The starting design is a nanobody modelled against a peptidase S24-like protein from Paenibacillus, with its CDR3 loop making most of the contact.

Target: MGKFFYRVNDDGMSGDYIHDGDLVLISETQYVSPNEISAIASDLDISRILLRRVTTDGSVYILVPSNPEYELESREEILVVGKVIKKVI

Starting nanobody: QVQLVESGGGLVQAGDSLRLSCAASGRTSLTYAAGWFRQALGKEREFVAVIILNDGSTYYTDSVKGRFTISRDNAKNTVYLQMNSLKPEDTAVYYCARGLYRRLRGLDEPERYNYWGQGTQVTVSS

Backbone model:
């Protein structure tokens, strides 16, 4: 099971004290749990990673930020590449 | 980054059983769904069965329900298709596939799968 560091590029999870520019450790997994922060890739090349909690209404996935200034996103499919296991700094 | 190799195909008589295996190697921890598709001569590739790798949920095309069983061994990175009560119309090249994207619909669409095996021939004589 692989792990990798990722430099956060938005403030969407600032309610969890994760801010733009922070370094997080991500554990590779495709599993999703509502209490965990999932790492969602923008494409198969993994050029960008979005950190959000994930839920569903049965029709779409809902990407939930912890920052109230960010809006919910809905998607029909997501590419889950991991989960945040700690903030390094 | 995922390589898939099918095995277990062959020539059998109607009513016989076969078990296909699909061994996966590479970065398999990120794959969400594993499926079996088949292609008969002169026809388009069609969905047979899918298993969701994390929870074991399965779905089948109607013509194989009750006869075919998809299963997984996550420790061996292998997915199986047990085919019972085989019929001549089951004759096809069988392909296994893996999809990365988590999705609620469309698991029967070949376009939704990112990695494919080379196929194994199954021939059922009457």
């Amino acid at each position: 099971m692989g792990k990798f560091f990722y430099r956060v590029n938005d403030d969407g999870m600032s309610g969890d004290y994760i801010h733009d520019g922070d370094l997080v450790l991500i554990s590779e997994t495709q599993y999703v749990s509502p209490n965990e922060i999932s790492a969602i890739a923008s494409d198969l090349d993994i050029s960008r990673i979005l950190l959000r909690r994930v839920t569903t209404d049965g029709s779409v996935y809902i990407l939930v930020p912890s920052n109230p200034e960010y809006e919910l996103e809905s998607r029909e499919e997501i590419l889950v590449v991991g989960k945040v296991i700690k903030k390094v700094i | 980054q995922v390589q898939l190799v099918e095995s277990g195909g062959g020539l059998v008589q109607a009513g016989d059983s076969l078990r296909l295996s699909c061994a996966a190697s590479g970065r398999t921890s990120l794959t969400y769904a594993a499926g079996w598709f088949r292609q008969a001569l002169g026809k388009e590739r069609e969905f047979v069965a899918v298993i969701i790798l994390n929870d074991g949920s399965t779905y089948y095309t109607d013509s194989v329900k009750g006869r075919f069983t998809i299963s997984r061994d996550n420790a061996k990175n292998t997915v199986y298709l047990q085919m019972n009560s085989l019929k001549p119309e089951d004759t096809a090249v069988y392909y296994c596939a893996r999809g990365l994207y988590r999705r609620l619909r469309g698991l029967d669409e070949p376009e939704r799968y990112n990695y494919w095996g080379q196929g194994t021939q199954v021939t059922v004589s009457s």

Every structure and outcome here is computed, with nothing measured in a lab. Numbering runs sequentially along each chain, without an antibody scheme.

In CDR3, binder Tyr101 rests against target Leu44, Glu77, Ile78 and Leu79. Arg102 pairs its backbone with target Ile78, Arg103 forms a salt bridge with target Glu77, and Leu104 covers target Ser59, Val60 and Tyr61. From the other loops, binder Arg27, Leu30 and Asn54 meet target Glu28, Val81 and Tyr31, respectively.

All swaps are in the binder. Each variant is built on and compared with the reference, the best design so far, and its swaps are kept only if it ranks higher.

Q: What do Leu100Ser, Tyr101Gly and Arg102Asn do together?

A: The variant ranks lower, and its position on the target becomes uncertain. Glycine removes the ring that lay against target Leu44 and Leu79, a plausible cost, though the swaps cannot be judged separately here.

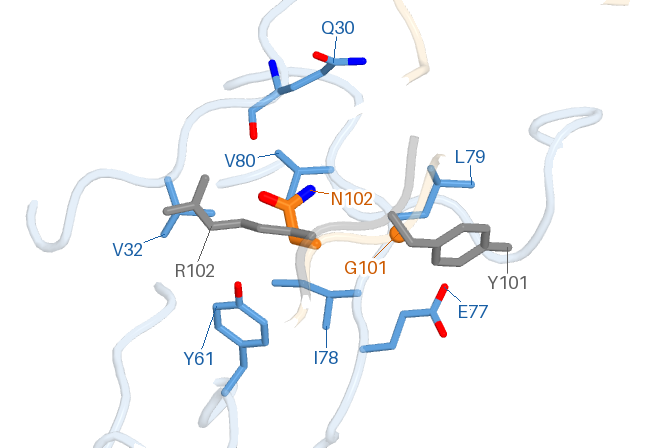
Arg102Asn and Tyr101Gly near target Tyr61, Ile78 and Leu79, with old side chains gray, new ones orange and target residues blue. Here and below, any dashes link polar atoms that lie close in one sampled model; the text counts only contacts that most of the models share.

Q: How about Asn54Trp, Arg102Tyr and Asn114Leu?

A: They underperform badly in silico. Aromatic rings replace the residues facing target Tyr31 and Ile78, and leucine replaces a light contact with target Leu44. No reliable complex emerges to show which change is responsible.

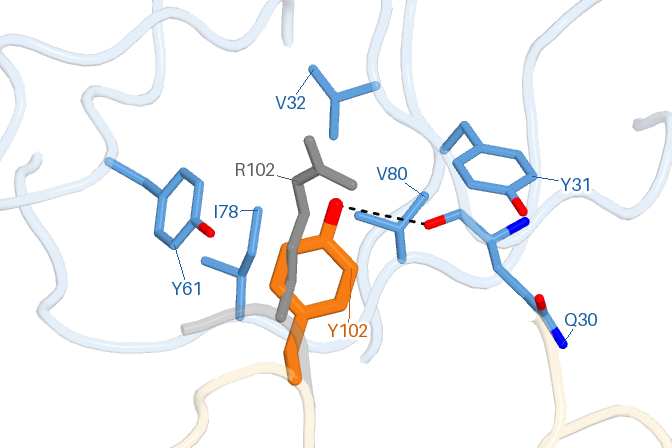
Arg102Tyr beside target Val32, Tyr61 and Ile78.

Q: What happens with Ser29Phe, in CDR1?

A: It is predicted to be harmless, with no real gain. Serine only grazed target Glu28 and Gln30; phenylalanine leans on Glu28 and makes a backbone hydrogen bond to Gln30. Binder Thr31 and Leu100 gain contacts too, yet the ranking hardly moves, so the reference stays.

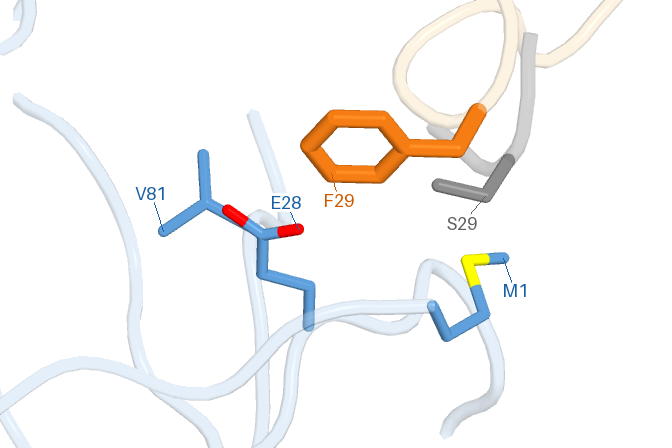
Ser29Phe near target Met1, Glu28 and Val81.

Q: And Tyr32Asn, in the same loop?

A: This swap is expected to hurt greatly. The tyrosine only brushed target Gln30 and Tyr61, yet without it the binder has no dependable placement. Such light contacts do not explain the loss; perhaps the side chain also supports the binder's own loops.

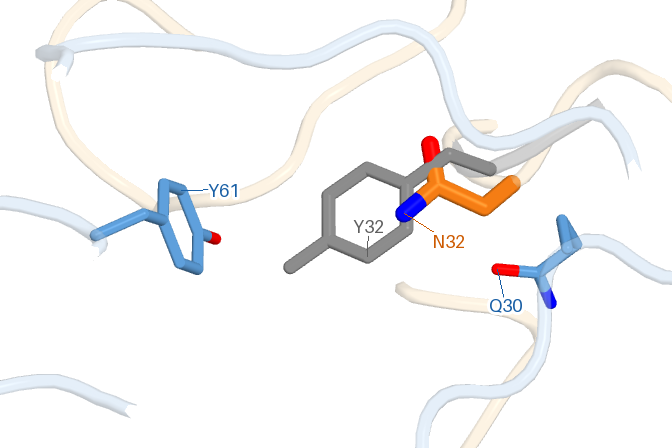
Tyr32Asn overlaid on the reference pose, near target Gln30 and Tyr61.

Q: What about Asn54Gln, Arg105Leu and Asn114Phe?

A: The variant underperforms in silico, leaving its docking in doubt. Binder Asn54 lay against target Tyr31, while Arg105 skimmed target Gly58 and Ser59 and Asn114 skimmed target Leu44. These modest contacts single out no cause.

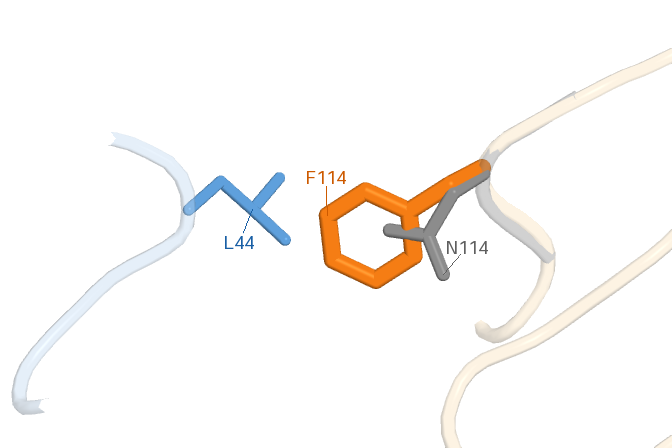
Asn114Phe overlaid on the reference pose, beside target Leu44.

Q: How do Leu30Ile, Tyr32Arg and Tyr101His fare?

A: They rank far lower, with no trustworthy pose. Isoleucine reshapes the contact with target Val81, arginine puts a charge near target Gln30, and histidine offers target Leu44 and Leu79 a smaller, more polar ring. Any of these could contribute.

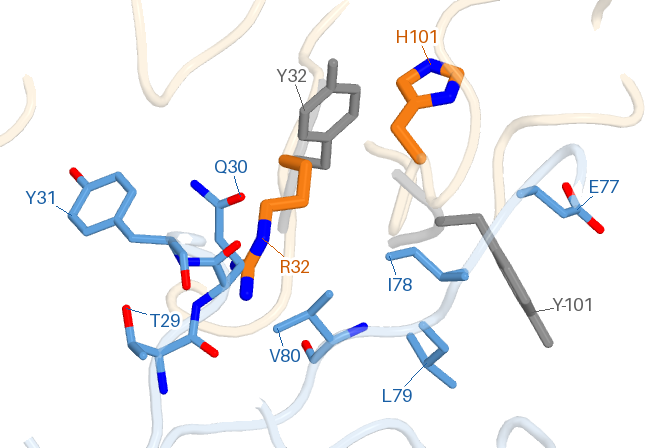
Tyr101His and Tyr32Arg overlaid on the reference pose, near target Gln30, Ile78 and Leu79.

Q: What follows from Leu100Ile, Arg103Phe and Leu104Asn?

A: The set is predicted to be very harmful, and the modelled complex is unreliable. Phenylalanine cannot keep the salt bridge to target Glu77, and asparagine brings a polar amide to target Val60 and Tyr61. Both are likely liabilities, though neither is isolated.

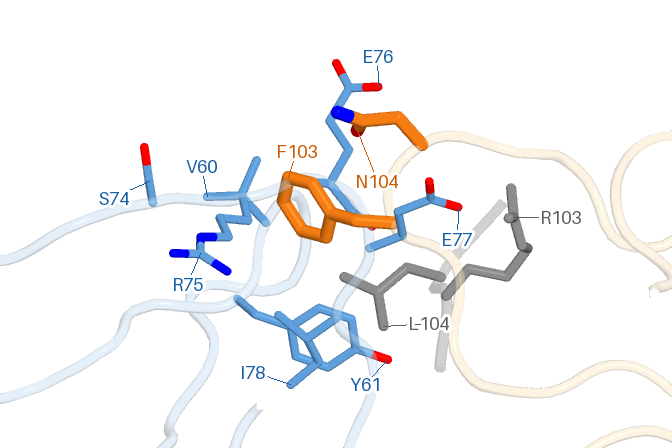
Leu104Asn and Arg103Phe overlaid on the reference pose, near target Val60, Tyr61 and Glu77.

Q: And from Tyr101Arg, Arg102Phe and Leu104Ala?

A: Together they are expected to hurt severely, with no clear docking. Arginine brings charge to the greasy patch around target Leu79, while alanine withdraws most of the side chain covering target Val60 and Tyr61. Lost hydrophobic contact is a reasonable guess.

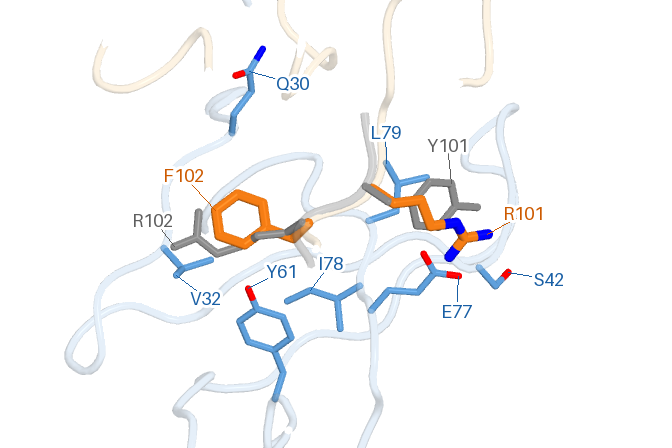
Arg102Phe and Tyr101Arg near target Tyr61, Ile78 and Leu79.

Q: What does Arg102Asn do alone?

A: It outperforms the reference in silico and is carried forward. Asparagine gives up arginine's contact with target Val32 but keeps target Tyr61 and the backbone pairing with target Ile78. It adds a hydrogen bond to the backbone of target Gln30, which may explain the gain. A swap from a losing combination can thus help by itself.

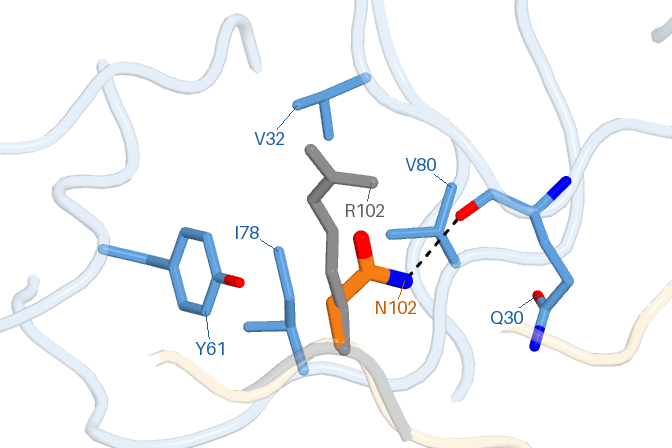
Arg102Asn among target Gln30, Val32, Tyr61 and Ile78.

Q: What if Ser29Asn, Tyr32Glu and Leu100Phe are added?

A: The variant ranks much lower and cannot be placed with confidence. In this reference, binder Ser29 meets target Met1, Tyr32 meets target Tyr31, and Leu100 lightly touches target Leu44 and Leu79. Glutamate at 32 is a suspect, given the earlier result with asparagine there.

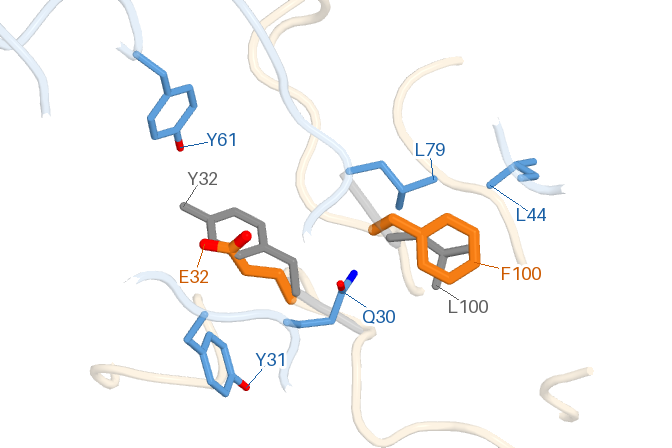
Leu100Phe and Tyr32Glu overlaid on the reference pose, near target Tyr31, Leu44 and Leu79.

Q: How about Tyr32His, Asn102Ser and Arg103Gly?

A: A large drop is predicted, and the pose is uncertain. Glycine forfeits the salt bridge to target Glu77, serine may be too short to reach target Gln30, and histidine alters the contact with target Tyr31. Their shares remain unknown.

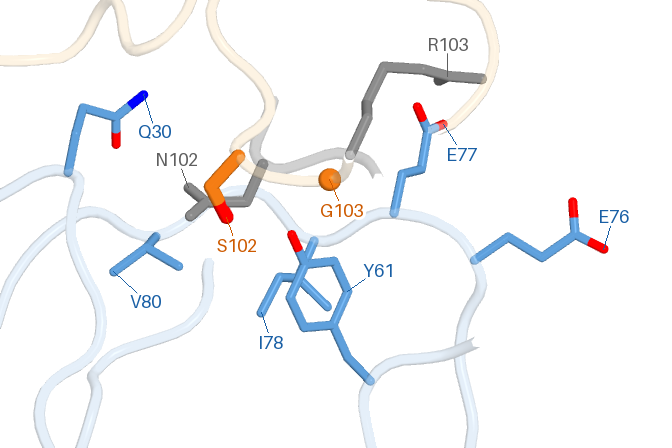
Asn102Ser and Arg103Gly overlaid on the reference pose, near target Gln30, Glu77 and Ile78.

Q: What comes of Leu100Ala, Leu104Phe and Arg112Lys?

A: They are predicted to be very helpful, and all join the reference. Phenylalanine keeps leucine's contacts with target Ser59, Val60 and Tyr61 and extends to Thr56 and Gly58, suggesting that a broad ring suits this patch. Binder Ala100 remains peripheral, and position 112 has no lasting target contact before or after. Binder Asn114 settles against target Leu44, while Arg105 loses a hydrogen bond to target Ser59. Phe104 is the most visible change, but the credit belongs to the set.

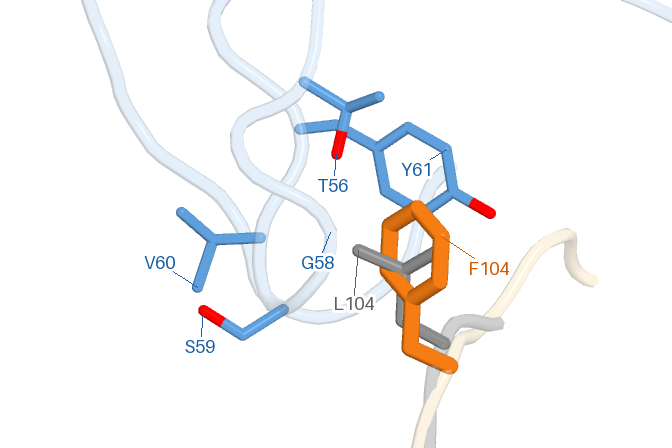
Leu104Phe beside target Thr56, Gly58, Ser59, Val60 and Tyr61.

Q: What about Ser29Phe with Tyr32Val and Asn54Ile?

A: This variant ranks higher and becomes the reference. Where serine made glancing contacts, Phe29 lies against target Met1 and Glu28 and makes a backbone hydrogen bond to target Gln30. Binder Val32 sits against target Gln30 and Tyr31, closer contact than the tyrosine made, and Ile54 keeps asparagine's contact and backbone hydrogen bond with target Tyr31. Ser29Phe was neutral earlier, so the gain may depend on its companions or the altered CDR3.

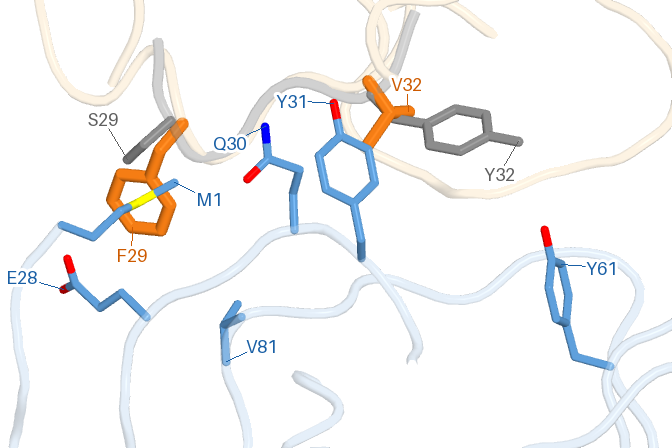
Ser29Phe and Tyr32Val near target Met1, Glu28, Gln30 and Tyr31.

Q: What is the effect of Phe29Asn?

A: It underperforms sharply in silico, with no credible pose. The small amide probably cannot replace the ring's contact with target Met1 and Glu28. Since serine served in earlier designs, the reliance on phenylalanine may be particular to this reference.

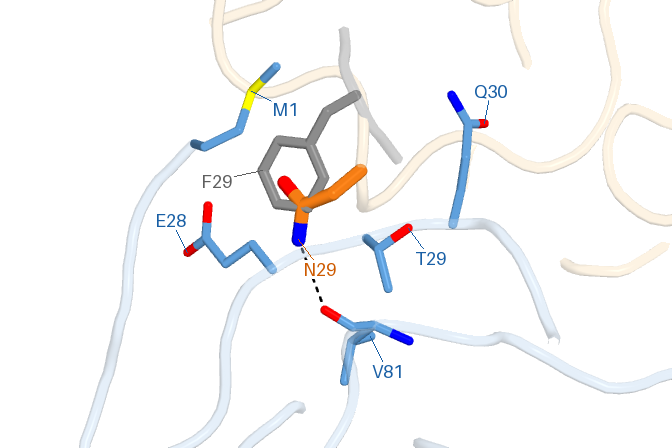
Phe29Asn near target Met1, Glu28 and Gln30.

Q: And of Tyr101Ser?

A: The swap is expected to hurt a great deal, and the docking turns doubtful. Serine is too small to span target Leu44, Glu77, Ile78 and Leu79, which points to the tyrosine as an anchor.

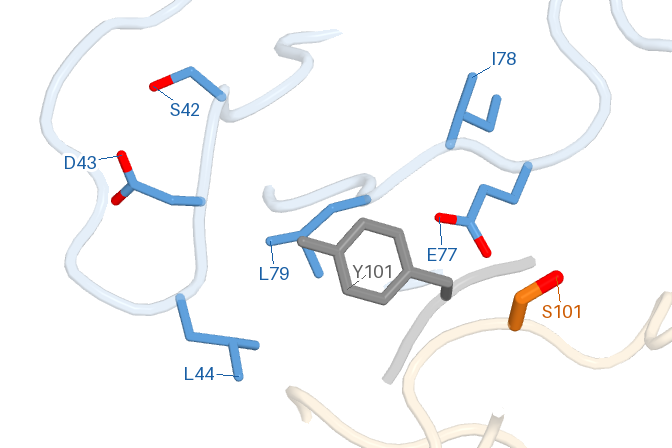
Tyr101Ser overlaid on the reference pose, near target Leu44, Glu77, Ile78 and Leu79.

Q: How does Asn102Tyr compare?

A: It ranks about level, so asparagine stays. Tyrosine preserves the hydrogen bonds to the backbones of target Gln30 and Ile78 and adds contact with target Val32 and Val80, among others. Meanwhile, binder Phe29 and Ile54 lose their backbone hydrogen bonds, and binder Val32 leaves target Tyr31. The gains and losses may cancel.

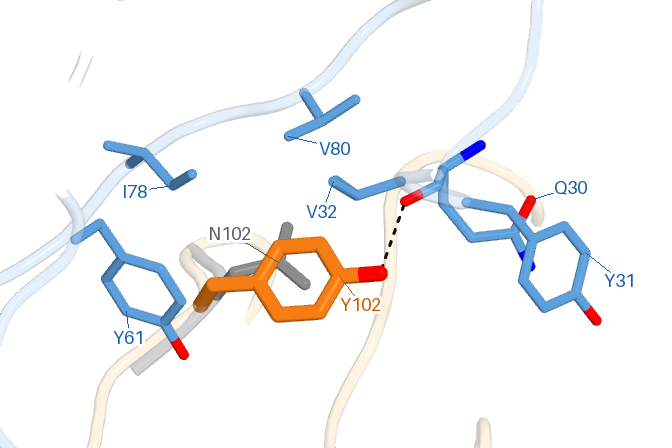
Asn102Tyr among target Gln30, Val32, Tyr61, Ile78 and Val80.

Q: What does Phe29Tyr do?

A: It is predicted to be very harmful. The backbone hydrogen bond to target Gln30 survives, but the ring loses target Met1 and Glu28, and binder Val32 loses target Tyr31. The added hydroxyl may not fit where the ring sat.

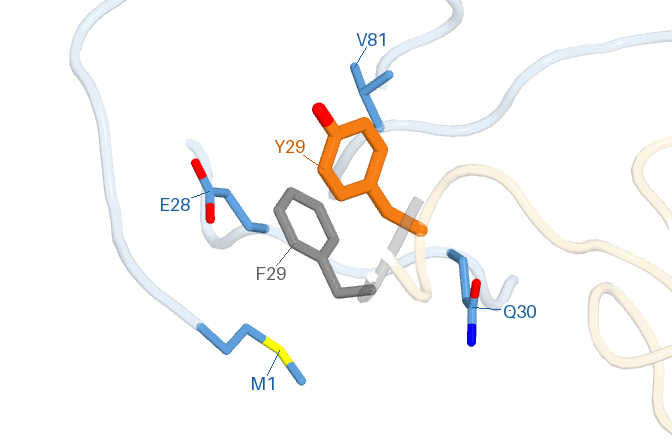
Phe29Tyr near target Met1, Glu28, Gln30 and Val81.

Q: And Phe29His?

A: This ranks far lower, leaving the binder's placement unresolved. Histidine is aromatic but smaller and more polar, so the site by target Met1 and Glu28 seems, in this reference, to prefer a wholly nonpolar ring.

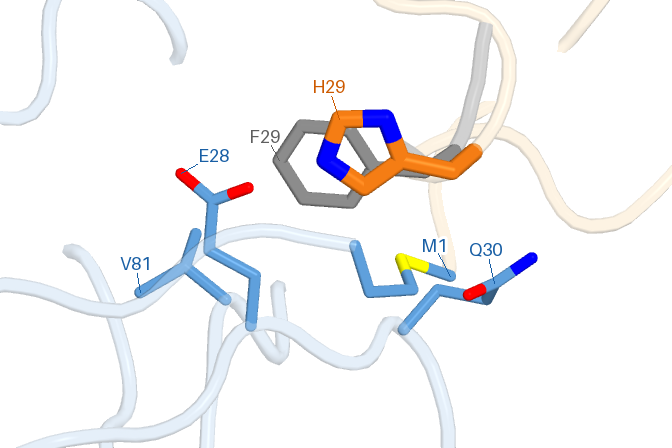
Phe29His overlaid on the reference pose, near target Met1 and Glu28.

Q: What happens with Tyr101Met?

A: The variant underperforms in silico, though less than the serine version. Methionine still meets target Glu77, Ile78 and Leu79 but misses Leu44. A flexible hydrophobic chain apparently does only part of the ring's job.

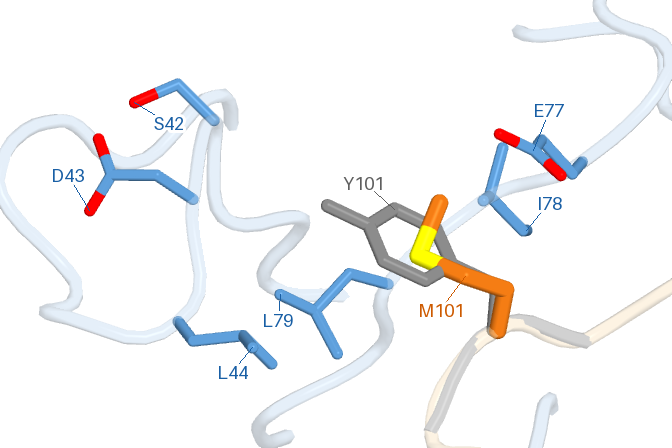
Tyr101Met near target Leu44, Glu77, Ile78 and Leu79.

The best design overall carries Ser29Phe, Tyr32Val, Asn54Ile, Leu100Ala, Arg102Asn, Leu104Phe and Arg112Lys. It ranks far above the start, and its interface is predicted with confidence.

Final nanobody: QVQLVESGGGLVQAGDSLRLSCAASGRTFLTVAAGWFRQALGKEREFVAVIILIDGSTYYTDSVKGRFTISRDNAKNTVYLQMNSLKPEDTAVYYCARGAYNRFRGLDEPEKYNYWGQGTQVTVSS

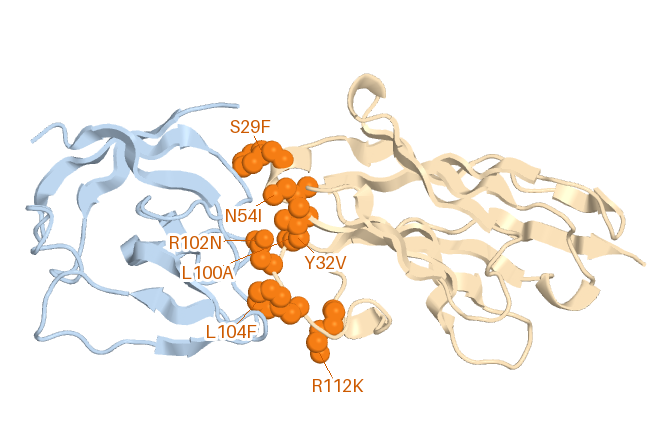
The final complex, with the target pale blue, the binder pale orange and side chains that differ from the start as orange spheres.

The predictions favor a binder whose positions 101 to 104 carry the interface. They favor tyrosine at 101, spanning target Leu44 and Leu79, and asparagine or tyrosine at 102, hydrogen bonding to the backbones of target Gln30 and Ile78. Arginine at 103 complements target Glu77, and phenylalanine at 104 covers the surface from target Thr56 to Tyr61, although neither position was changed alone.

Beside that core, they favor phenylalanine at 29 against target Met1 and Glu28, and accept nonpolar valine and isoleucine at 32 and 54, by target Tyr31. They argue against serine or methionine at 101, asparagine at 32, and exchanging Phe29 for asparagine, histidine or even tyrosine.